Client: An arginine stands out in this site, on a target strand near hydrophobic side chains and several acidic ones. The target is a ribosomal protein bS18 alanine N-acetyltransferase from Eubacteriales, possibly just one domain of it.

Its sequence is: MRQEHIERLAEIETECFSTPWSDESLAAELSNPLAVFLVALCDGEIAGYVGMTQVIDEGYLANLAVTERFRRRGVAKALLDELICLAKENDLSFITLEVRRSNEVARRLYENFDFDEVGVRPDFYVNPVEDAILMTRIF

The starting nanobody, numbered sequentially along its chain, is: QVQLVESGGGLVQSGDSLRLSCTASGRVGRILFMGWYRQAPGKRRELVADIMSGGITEYADSVKGRFTISRDNTKDTVYLQMNSLKPEDTAVYYCNAIYLKSGVDYWGKGTQVTVSS

A model of the two together, with the target as the first chain:
């Protein structure tokens, strides 16, 4: 992720999330040495991104987003594939994430990448209020 | 078989500090998250703070800067240091643990924290 991408990433956050990250939060991640951000480009255009925080051998996947225009072209799978490759190179023991209970598409995608449900965080999301499913991949 | 035992609750005055602790016992593997939820009468249970085994933390906005979560992985114990307490912090505080392989959340019985004005 580069500084020049932040404005477009903030627009994608607004498209994709009811509580999007701000421009400031995204910019702060450029200087965060614990953060891993991957941006997918299709036809010179940002198609999606994935962000993860790594502490020692543990990964926390913060966001995975694909713009509507580029959905169904395998962007999310490509981003996860590359993230998993980096996680193995960095000797992570696991990656964990939260996802809305109702987001069946994302949950199945994560299952296909060997994430399993390990718990529930009650009423974690807002607008609307909804449980988060915790999903974890162990390497 | 897993038990979570909370301690440290009580009655304090506004502006005081209090430290909660919770110890997980039982034959289990690696604990992914340990944390604290709270529930005031008539309200839903809400996350206060939690911490991953490697130290990644999360806090509710209402407690940021006042509460600090920490954990001792050798004792499977989580601590919540609560500073600058307000009457709005009055609730039953529940310990929560999520294990890496269990698929099931574990909860303590709760400890009452009451903050008088």

Consultant: That arginine is target R121, and it forms salt bridges with binder D50 and E58 in CDR2. Both chains have an E58, so I specify which I mean. All structures and binding effects here are computed, with none measured. Each variant is compared with the reference, the best design up to that point.

Client: How does the binder's E58D variant compare with the reference in affinity?

Consultant: It is predicted to match the reference closely. Binder E58 pairs with target R121 and rests against F124, but also lies near the like-charged target E98. The shorter aspartate only grazes R121 and F124. Relief from repulsion may offset the lost contacts, and the glutamate stays.

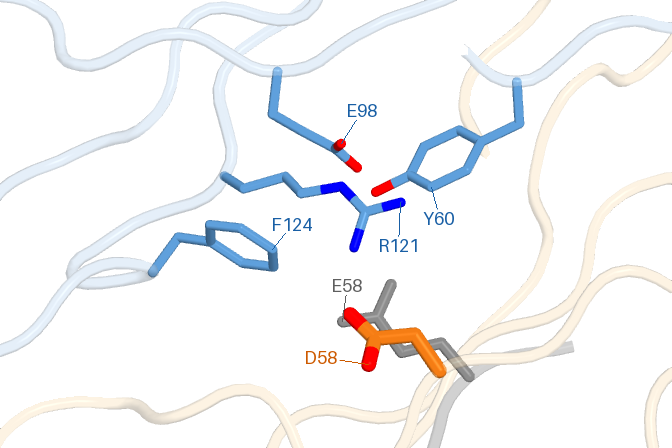
Binder E58D beside target Y60, E98, R121 and F124, with the old side chain gray, the new one orange and target residues blue. Each close-up shows one of several predicted models, with close polar atoms joined by dashes; a bond that most other predictions lack is treated as absent in the text.

Client: Should I prioritize K101G when choosing binders to make?

Consultant: No, predicted binding falls. Binder K101 in CDR3 lies against target I138, whereas the glycine variant has no reliable modelled placement. Glycine removes the side chain and frees the backbone, so a looser loop may be responsible.

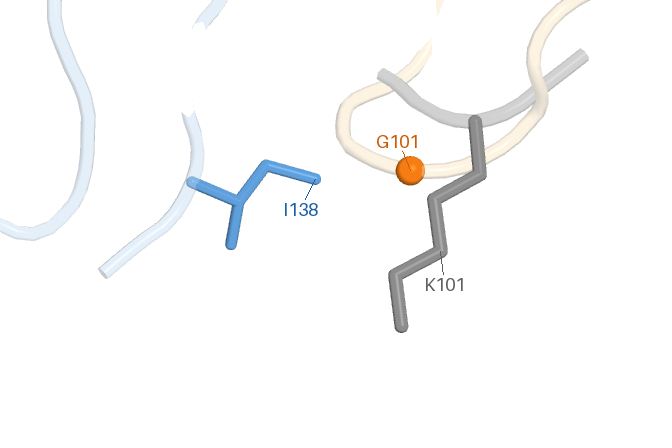
Binder K101G with target I138.

Client: Would D50E help or hurt the interaction?

Consultant: Neither, really, in the predictions. Both acids at this CDR2 position pair with target R121, but the longer glutamate also approaches target E98. Elsewhere, binder R30 gains packing against target E58, and binder D105 against target G119. Those gains may balance the repulsion. D50 remains.

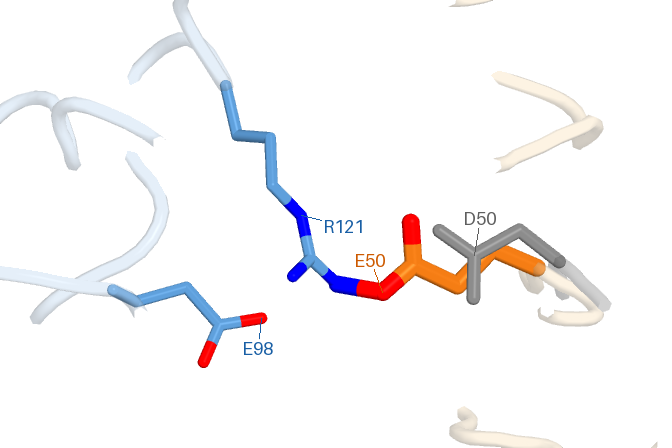
Binder D50E with target E98 and R121.

Client: How would L100R change engagement with the target?

Consultant: It weakens the computed engagement. Binder L100 in CDR3 nestles against target F94 and I138, and with arginine the docking becomes uncertain. A long, charged side chain probably suits that greasy patch poorly.

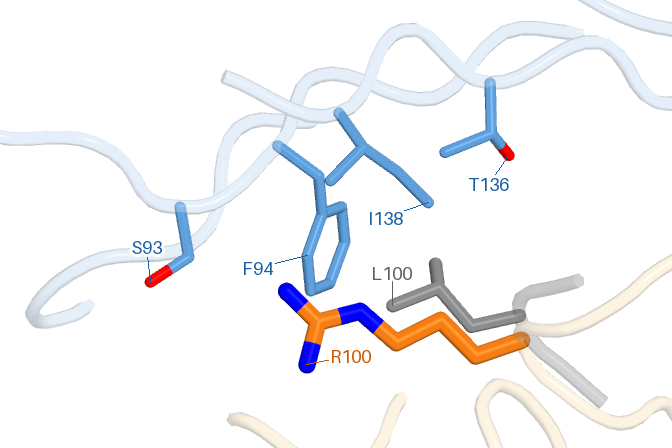
Binder L100R with target S93, F94, T136 and I138.

Client: Imagine a binder differing from the reference only by S53R. How would its affinity compare?

Consultant: Predicted affinity is lower. Binder S53 in CDR2 hydrogen-bonds to target E58. Arginine could in principle pair with that acid, but no dependable arrangement emerges. I suspect it is too bulky for the space.

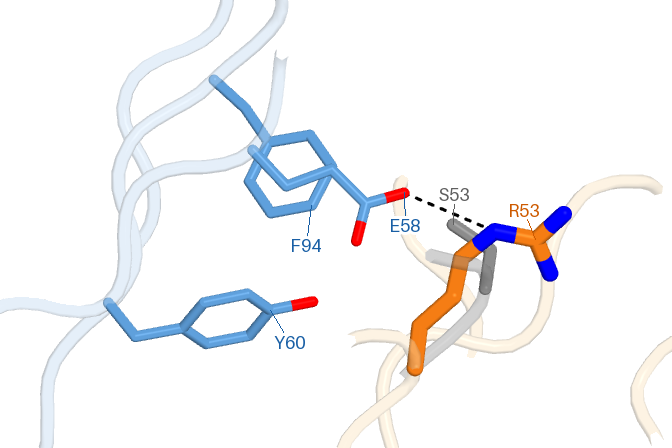
Binder S53R with target E58, Y60 and F94.

Client: Is the D105N variant likely to gain or lose affinity?

Consultant: It is predicted to gain, and it becomes the reference. Aspartate and asparagine at this CDR3 position both hydrogen-bond to the backbone of target V120, so the contacts alone do not explain the improvement. A neutral amide of similar reach may be easier to bury against a strand than a charged carboxylate.

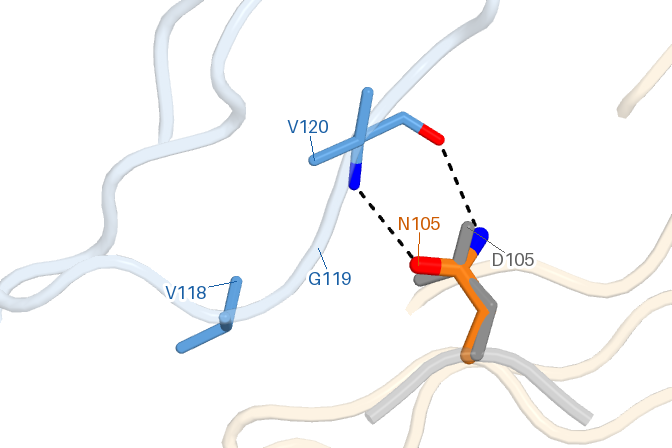
Binder D105N with target V118, G119 and V120.

Client: How does V104R compare with this new reference?

Consultant: Its expected affinity is about the same. Binder V104 in CDR3 only brushes target V118, while R104 makes a hydrogen bond with it, backbone to backbone. That bond does not use the arginine side chain and brings no clear benefit, so valine stays.

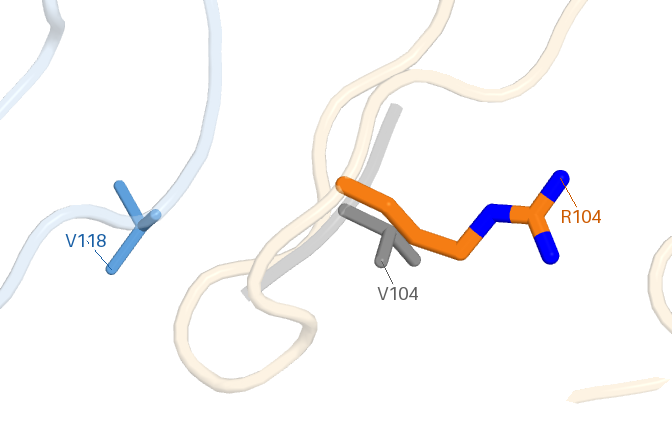
Binder V104R with target V118.

Client: Does N105S deserve priority?

Consultant: No, computed binding drops. Binder N105 reaches the backbone of target V120, but serine keeps no stable contact with the target. Together with the aspartate result, this suggests the position needs enough length to make the hydrogen bond, preferably without charge.

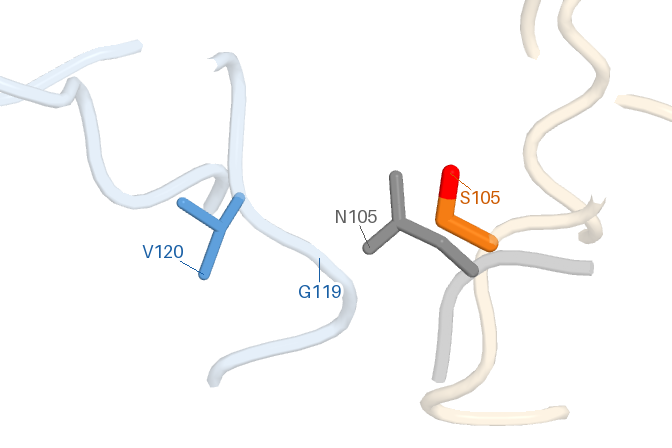
Binder N105S with target G119 and V120.

Client: Would S53N help or hurt?

Consultant: It is predicted to hurt. Serine's hydrogen bond to target E58 gives way to a complex with no trustworthy geometry. Asparagine and arginine can both donate hydrogen bonds, yet both fare worse here, so serine's small size probably matters.

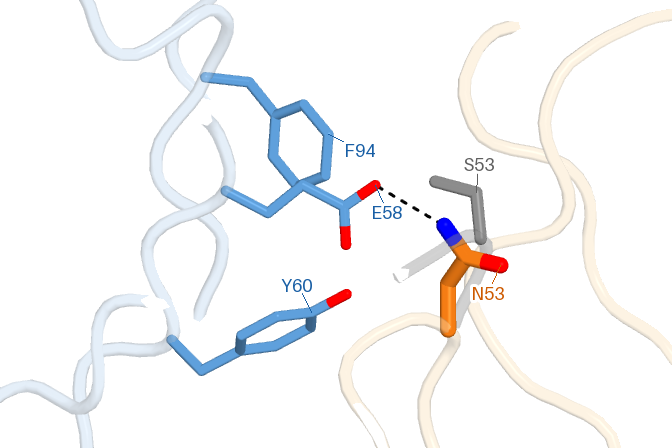
Binder S53N with target E58, Y60 and F94.

Client: What would K101S do to engagement?

Consultant: It leaves modelled engagement essentially unchanged. Serine gives up lysine's contact with target I138, and binder I98 loses its packing against target V118. The lysine contact therefore seems dispensable, which supports backbone flexibility as the trouble with glycine. K101 is retained.

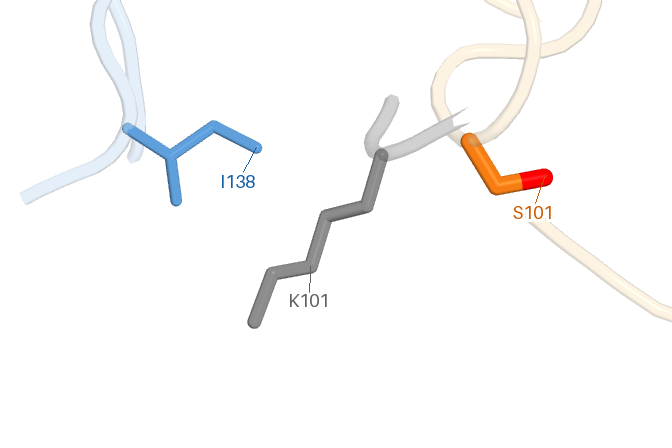
Binder K101S with target I138.

Client: Suppose the only difference from the reference is I98Y. What happens to affinity?

Consultant: It is expected to be lower. Binder I98 in CDR3 fits against target V118, G119 and L134, and the tyrosine variant cannot be placed with confidence. A large ring with a polar tip may not fit this close, nonpolar contact.

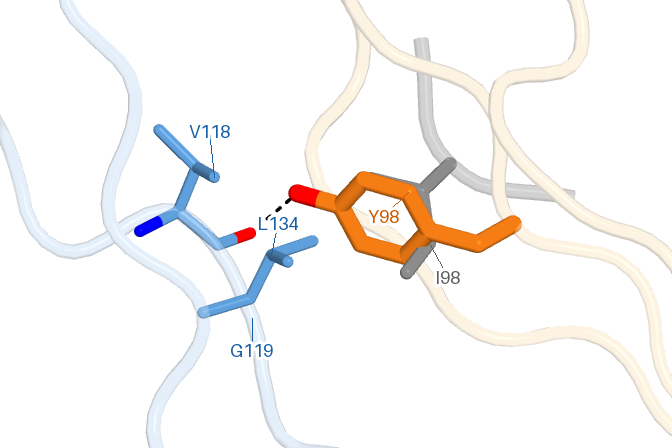
Binder I98Y with target V118, G119 and L134.

Client: Assess whether G103D is likely to gain or lose affinity.

Consultant: A gain is predicted, and the replacement joins D105N in the reference. Both glycine and aspartate at this CDR3 position merely skim target E117 and V118, so contacts offer no explanation. Aspartate might restrain the loop, but that is conjecture.

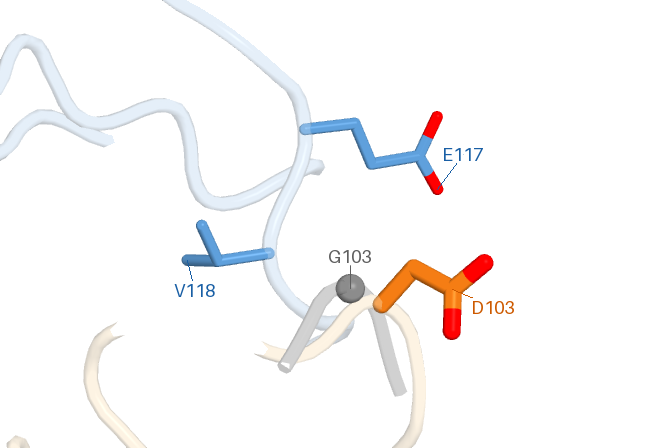
Binder G103D with target E117 and V118.

Client: How does the R30K variant measure up?

Consultant: It outperforms the reference in the predictions and is carried forward. Binder R30 in CDR1 forms salt bridges with target D57 and E58, and also leans on the latter. Lysine keeps just the bridge to target E58. Meanwhile, binder I56 gains packing against target Y60, and binder N105 against target V120. The slimmer cation may let the surrounding interface settle closer.

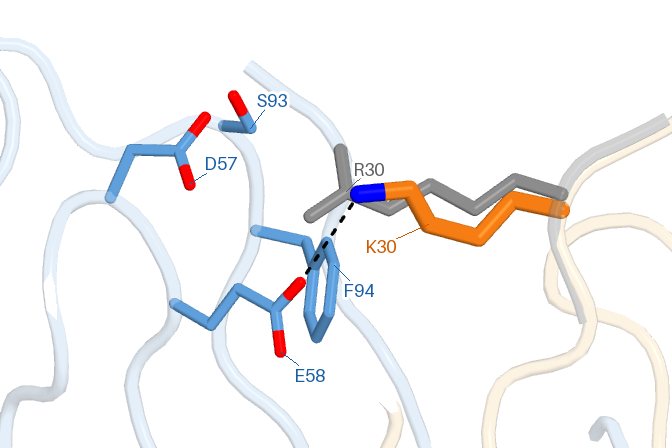
Binder R30K with target D57, E58, S93 and F94.

Client: Should I prioritize F33L?

Consultant: Yes, predicted binding rises by a large margin, making this the reference. Binder F33 in CDR1 rests on target L134, whereas leucine lies against target R121. Binder S53 and the backbone of binder G54 gain hydrogen bonds to target Y60. Some packing disappears: binder L47 leaves target F124, and binder M52 leaves target E58 and F94. I infer that removing the ring lets CDR2 reseat more favorably around Y60.

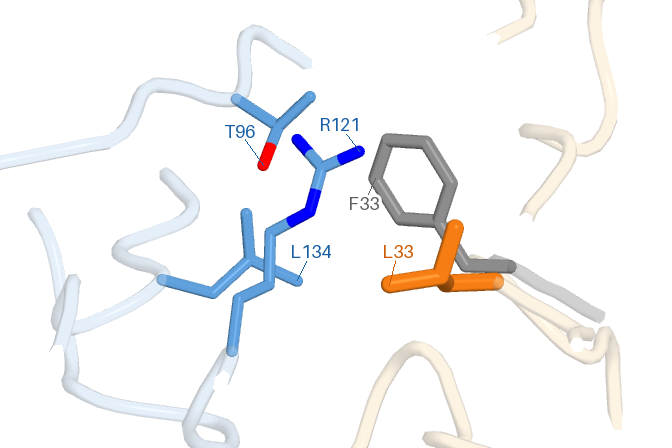
Binder F33L with target T96, R121 and L134.

Client: Would V104I help or hurt?

Consultant: Neither, by prediction. Like valine, isoleucine makes only glancing contact with target V118, so V104 remains. Since arginine is also neutral in effect, this side chain probably contributes little.

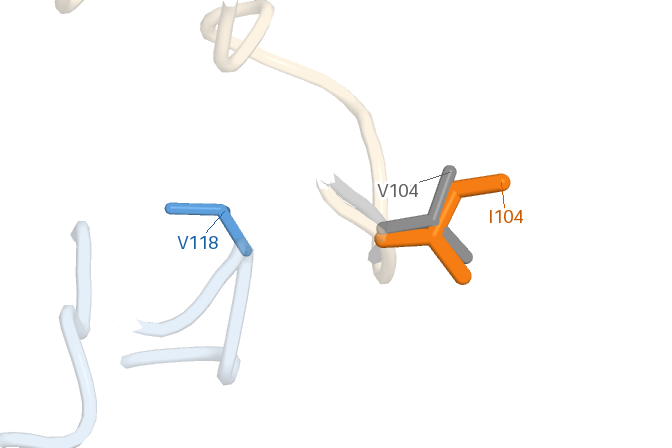
Binder V104I with target V118.

Client: Which design is best overall?

Consultant: The one carrying R30K+F33L+G103D+D105N. Its predicted binding is far better than that of the starting nanobody, and its interface is modelled with confidence.

Its sequence is: QVQLVESGGGLVQSGDSLRLSCTASGRVGKILLMGWYRQAPGKRRELVADIMSGGITEYADSVKGRFTISRDNTKDTVYLQMNSLKPEDTAVYYCNAIYLKSDVNYWGKGTQVTVSS

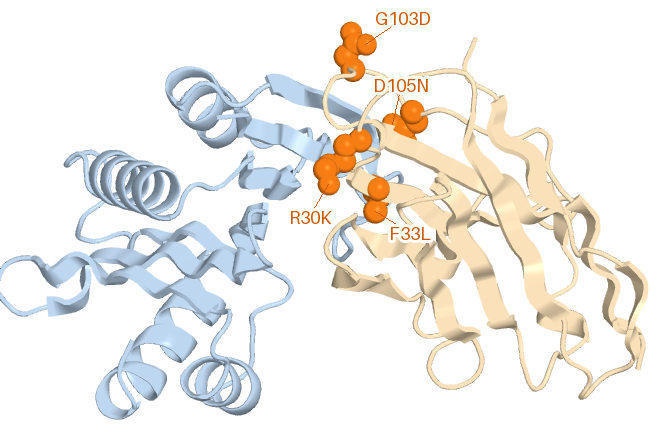
The whole final complex, with the target pale blue, the binder pale orange and the side chains that differ from the start as orange spheres.

Client: What does this target want from a binder?

Consultant: The predictions favor aliphatic side chains over its hydrophobic strands: binder I98 against target V118, G119 and L134, and binder L100 against target F94 and I138. Binder L32 covers target F94, T96 and L134, though no variant tests it. At target R121, they favor leucine at binder position 33, with an acid at position 50.

Around target E58 and Y60, they favor lysine at binder position 30 and a small hydrogen-bonding serine at 53, supported by the G54 backbone. In CDR3, asparagine at 105 suits the target V120 backbone, and aspartate at 103 is preferred for unclear reasons. The untested framework residues Y37 and R44 meet target P122 and D123, respectively.

Binder positions 58 and 104 tolerate the replacements tried, and 101 accepts serine. The predictions argue against aromatic bulk at 33 or 98, arginine at 100, larger side chains at 53, glycine at 101, and a side chain too short to reach the target backbone at 105.